# Shaping a minibinder against the POU-specific domain of POU6F1

How does a binder cover exposed hydrophobic side chains that lie among lysines, arginines and small polar groups? That is the problem at this largely helical site on the POU-specific domain of human POU6F1 (POU domain, class 6, transcription factor 1).

Target: EDGINLEEIREFAKNFKIRRLSLGLTQTQVGQALTATEGPAYSQSAICRFEKLDITPKSAQKLKPVLEKWLNEAE

Starting 88-residue binder: DENDLSPGSEAGRRNQAELRSQRRDFLAALKRLRANAAAVADSDAEGLRRLIIIGKEIGDTFPPVATSREIRMLQRVVRNLENRLARL

Here is the predicted structure of the unmutated complex.
């Protein structure tokens, strides 16, 4: 409860989408790249739901560091 | 004060830095889309479809930070890609 900042997660999701688009990538391309580096759990559908915040706050908190690492490496 | 978004406050400075970052990313996305649209072959249906998807997502994501001229430019690029795809 105290460790989950919903506004921080919402802000990250928006920034993730903007950064993905600035790199010219579809959600499918991101899902394929993450599957290659992090395992098969990272589908286009998972990326889509994260960007829409159509997942639980706990799941979003779990995904955030993986997506953040991926963004940092994609430069 | 956390709710003070004036440019001189700490919260206001963080907000302005966020808007500048979003603006940079929008311009990069637009520049990349334009370059990719110019480079993709007219016969490459999958490439054209991918670029149309990206262009429409840019339009849906960025309007608050984009100027009207930039939005019209984006719409024109997407329209051109759609016309090229339709000719296949």
């Amino acid at each position: 409860e105290d460790g989950i900042n919903l506004e921080e997660i919402r802000e990250f999701a928006k920034n993730f989408k903007i950064r993905r688009l600035s790199l010219g990538l579809t959600q499918t391309q991101v899902g394929q790249a993450l599957t290659a580096t992090e395992g098969p759990a990272y589908s286009q559908s998972a990326i889509c739901r994260f960007e829409k915040l159509d997942i639980t706050p706990k799941s979003a908190q779990k995904l955030k560091p993986v997506l953040e690492k991926w963004l940092n490496e994609a430069e | 004060d956390e709710n003070d978004l004036s440019p001189g406050s700490e919260a206001g400075r963080r907000n302005q830095a966020e808007l500048r970052s979003q603006r940079r990313d929008f311009l990069a996305a637009l520049k990349r889309l334009r370059a990719n649209a110019a480079a993709v072959a007219d016969s490459d249906a999958e490439g054209l479809r991918r670029l149309i998807i990206i262009g429409k997502e840019i339009g849906d994501t960025f309007p608050p930070v984009a100027t009207s001229r930039e939005i019209r430019m984006l719409q024109r690029v997407v329209r051109n890609l759609e016309n090229r795809l339709a000719r296949l």

All structures and binding effects here are computed rather than measured. Each candidate makes substitutions in the incumbent, the best binder so far, and is compared with it.

## Candidate 1

Q: Do D25W, E57V and I58V compromise binding?

A: Yes, predicted binding falls sharply. In the starting binder, D25 on helix 1 touches target I18 and S22. On helix 2, E57 and I58 meet target L21, and E57 forms a salt bridge with target R20. Valine cannot keep that bridge, but the variant has no reliable pose to reveal the cause.

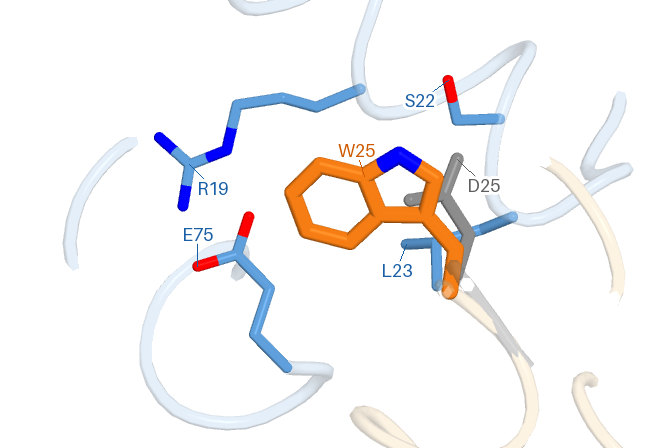
D25W near target R19, S22, L23 and E75 (blue), with the old binder overlaid on the new pose, the old side chain gray and the new orange. These views use one predicted model apiece and draw its polar contacts as dashes; the text goes by what most predictions agree on, which may be fewer bonds.

## Candidate 2

Q: Which way does binding move with D25Y?

A: Far upward, in the prediction. Tyrosine keeps aspartate's contacts with target I18 and S22 and adds target R19, while binder R50 gains target Q29. The ring plausibly covers this surface better than a short carboxylate. This becomes the incumbent.

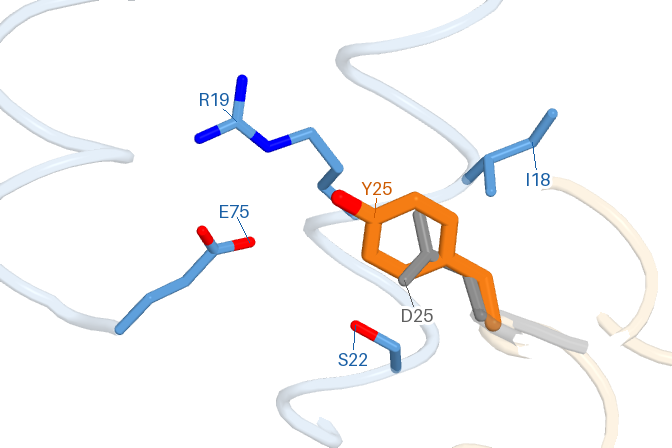
D25Y beside target I18, R19, S22 and E75.

## Candidate 3

Q: Is binding better after E18Q, A28I and N36R, or not?

A: Not better; it is predicted to be about unchanged. Binder position 18 trades a salt bridge with target K14 for a hydrogen bond to target E11. Isoleucine meets target S22 more fully, and arginine hydrogen-bonds to the target's G24 backbone, but binder R32 loses a backbone bond. Gains may offset losses, and the incumbent stays.

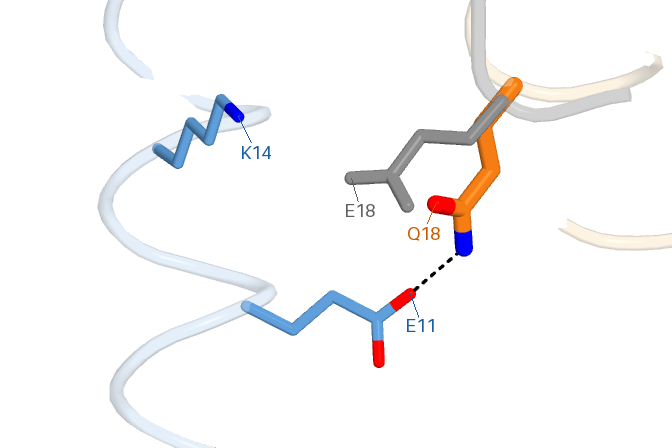
E18Q beside target E11 and K14.

## Candidate 4

Q: Does I54V compromise binding?

A: No, predicted binding roughly matches the incumbent's. Isoleucine on helix 2 lies against the target's G24, L25 and T26 loop, whereas valine reaches only G24. The extra carbon seems dispensable, but the substitution is not kept.

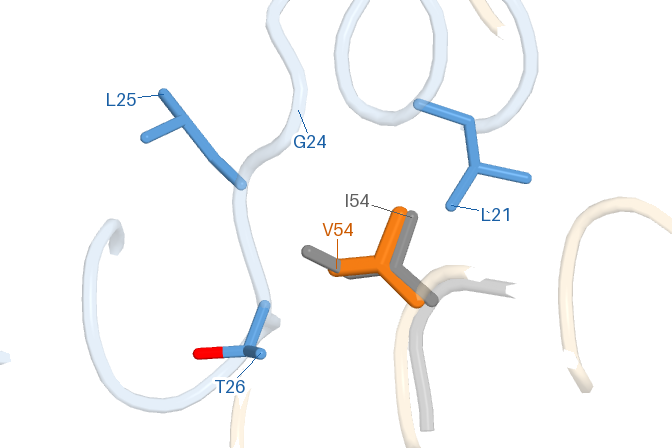
I54V beside target L21, G24, L25 and T26.

## Candidate 5

Q: In which direction do A28Q, A29V and R32L shift binding?

A: Steeply downward, by prediction, with no dependable pose. Leucine cannot reproduce binder R32's hydrogen bonds to the target backbone at S22 and L23. Enlarging two alanines that graze the target could also crowd helix 1. Neither explanation is isolated.

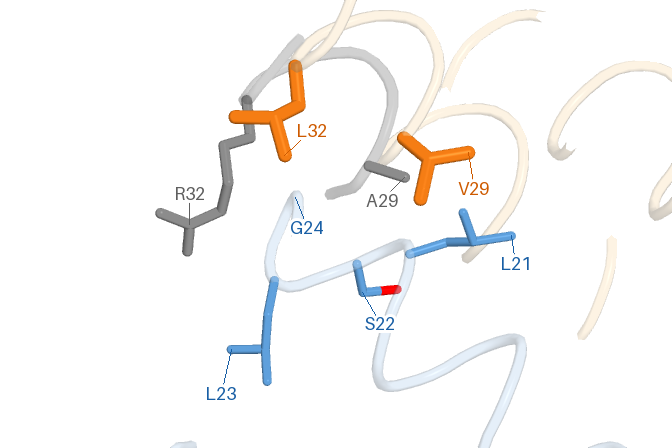
R32L and A29V beside target L21, S22, L23 and G24.

## Candidate 6

Q: Is binding better after Q22M, I54V and D60E?

A: Yes, slightly better as modelled, and all three carry forward. Methionine, like glutamine, rests on target I18, valine here retains the loop contacts, and binder position 60 still has no stable partner. A more hydrophobic neighbor may suit target I18, but the contacts do not explain the gain.

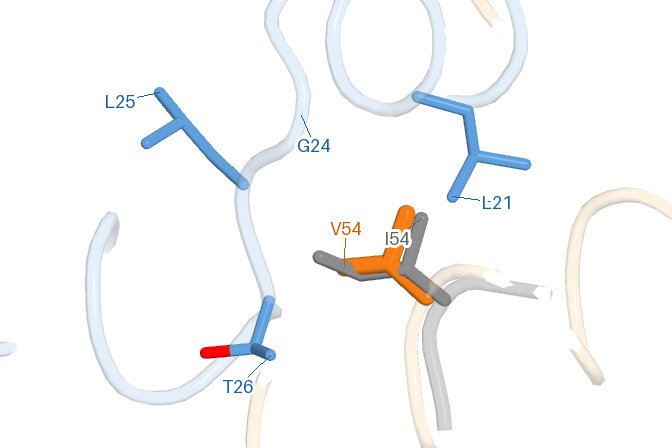
I54V near target L21, G24, L25 and T26.

## Candidate 7

Q: Does Y25D compromise binding?

A: Yes, predicted binding is far worse, and the binder's placement becomes uncertain. This reversal removes the ring lying across target I18, R19 and S22, supporting the inference that tyrosine anchors helix 1.

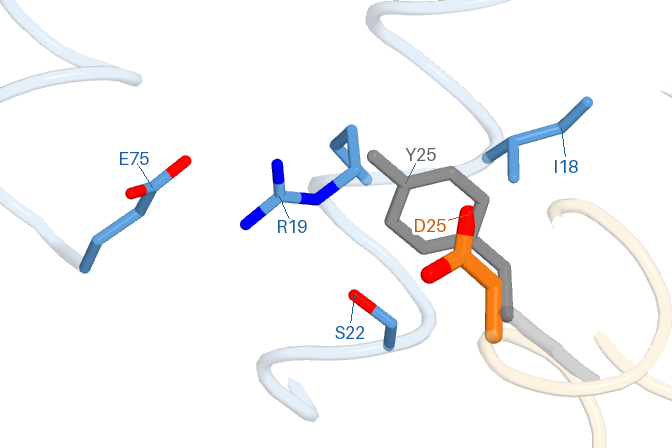
Y25D beside target I18, R19, S22 and E75.

## Candidate 8

Q: Which way does M22D move binding?

A: Slightly downward, as computed. Aspartate still touches target I18 and adds a salt bridge to target K14, while binder V54 loses target L25. The bridge may not repay the cost of placing a charge against a hydrophobic side chain.

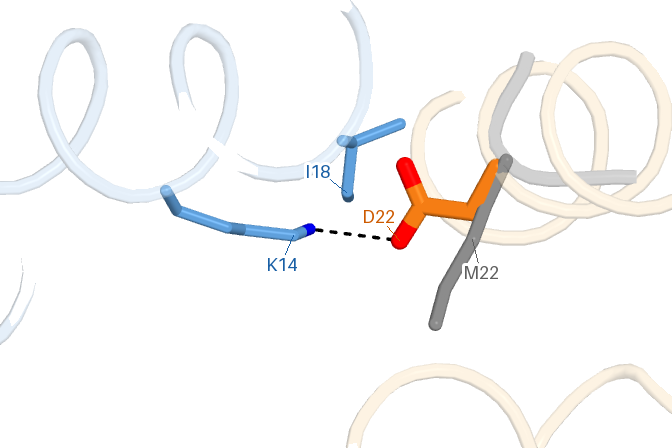
M22D beside target K14 and I18.

## Candidate 9

Q: Is binding better after Y25I, R32N and E57L, or not?

A: Not. It is predicted to be much worse, with no trustworthy pose. The binder gives up its ring against target I18, R19 and S22, its long backbone-bonding arginine, and its charged partner for target R20. Any of these losses could contribute.

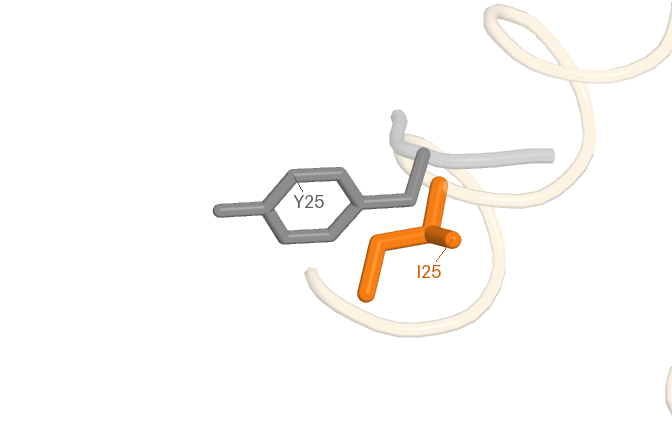
Y25I, with the old binder overlaid on the new pose.

## Candidate 10

Q: Do E18Q, N36R and E57Q compromise binding?

A: Yes, severely, in the prediction. Salt bridges to target K14 and R20 give way to hydrogen bonds with target E11 and R20. Binder R36 reaches the target's G24 backbone, while helix 2 gains packing at target L21 but loses some around the loop. Candidate 3 tolerates the first two substitutions, so suspicion falls on E57Q, though it is not tested alone.

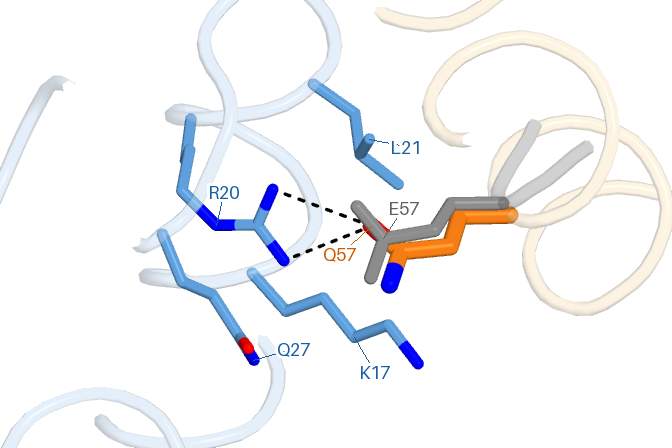
E57Q beside target K17, R20, L21 and Q27.

## Candidate 11

Q: For T61E, what is the direction of any change?

A: Downward: predicted binding deteriorates. Glutamate keeps threonine's contact with target L21, and both it and binder E57 form salt bridges to target K17. However, helix 2 loses contacts with target L25, T26 and Q29, perhaps because the new pairing shifts it.

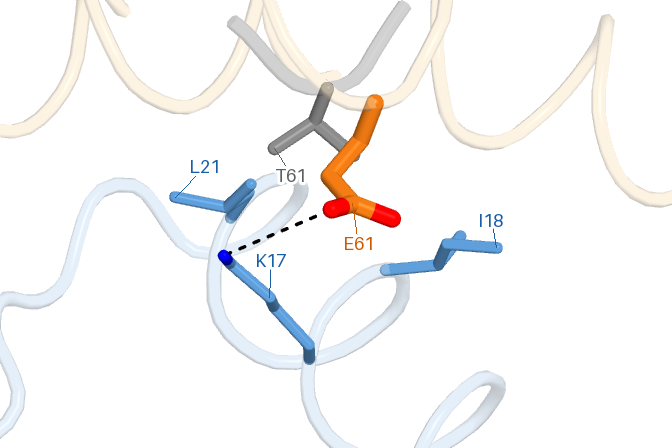
T61E beside target K17, I18 and L21.

## Candidate 12

Q: Is binding better after N15R, A28I and R50N?

A: Yes, predicted binding improves slightly, making this the incumbent. Isoleucine sits against target S22, which alanine only brushes. Asparagine keeps target T26 but loses target Q29, and the new arginine brings a like charge near target K14. Added packing may outweigh these drawbacks, but no single substitution can be credited.

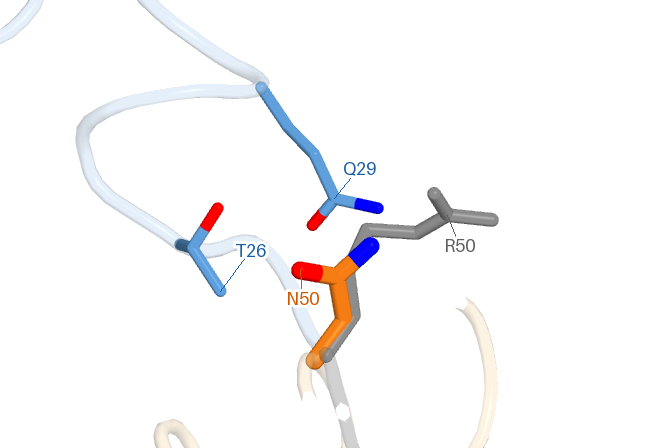
R50N beside target T26 and Q29.

## Candidate 13

Q: Do M22F, A29I and V54L compromise binding?

A: Yes, modelled binding is worse. All three larger residues keep their partners, isoleucine adds target L21, and helix 2 gains contacts with target K17. Yet binder Y25 loses target R19 and S22, suggesting that the combined bulk displaces the ring.

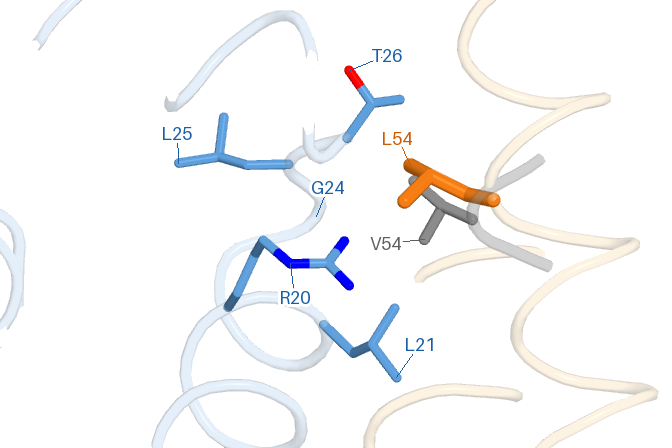
V54L beside target R20, L21, G24, L25 and T26.

## Candidate 14

Q: Which way does binding go with Y25R, R32L and E57V?

A: Far downward, by prediction. The binder loses its aromatic ring, its hydrogen bond to the target's S22 backbone and its salt bridge to target R20. No credible pose emerges, and the effects cannot be separated.

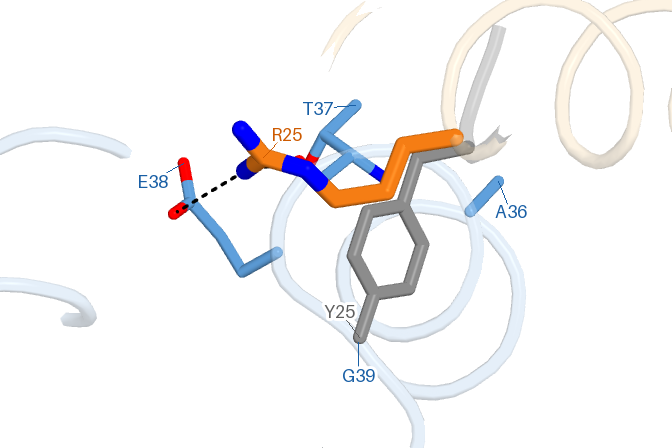
Y25R near target A36, T37, E38 and G39, with the old binder overlaid on the new pose.

## What this target wants

Candidate 12 is the best overall, with predicted binding far above the start's. It carries N15R, Q22M, D25Y, A28I, R50N, I54V and D60E.

Final binder: DENDLSPGSEAGRRRQAELRSMRRYFLIALKRLRANAAAVADSDAEGLRNLIIVGKEIGETFPPVATSREIRMLQRVVRNLENRLARL

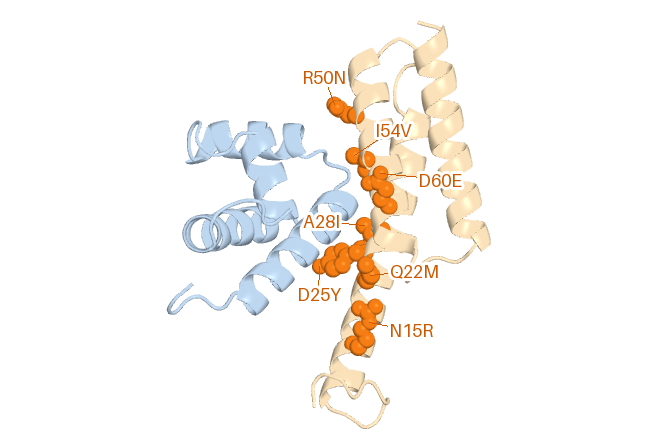
The final complex, with the target pale blue, the binder pale orange and side chains that differ from the start as orange spheres.

The predictions most clearly favor tyrosine at binder position 25, spread across target I18, R19 and S22. They also favor arginine at 32 to hydrogen-bond with the target backbone and glutamate at 57 to pair with target R20, although that evidence comes from combined substitutions.

Around these, moderately sized, mostly hydrophobic binder residues fare well: M22 on target I18, I28 and a small A29 on target S22, valine or isoleucine at 54 on the target loop, and T61 on target L21. Binder F62 covers target I18 and L21 but is never varied.

The predictions discourage acidic residues at binder positions 22, 25 and 61, and enlarging 22, 29 and 54 together. Above all, they favor preserving the existing packing over adding salt bridges at its expense.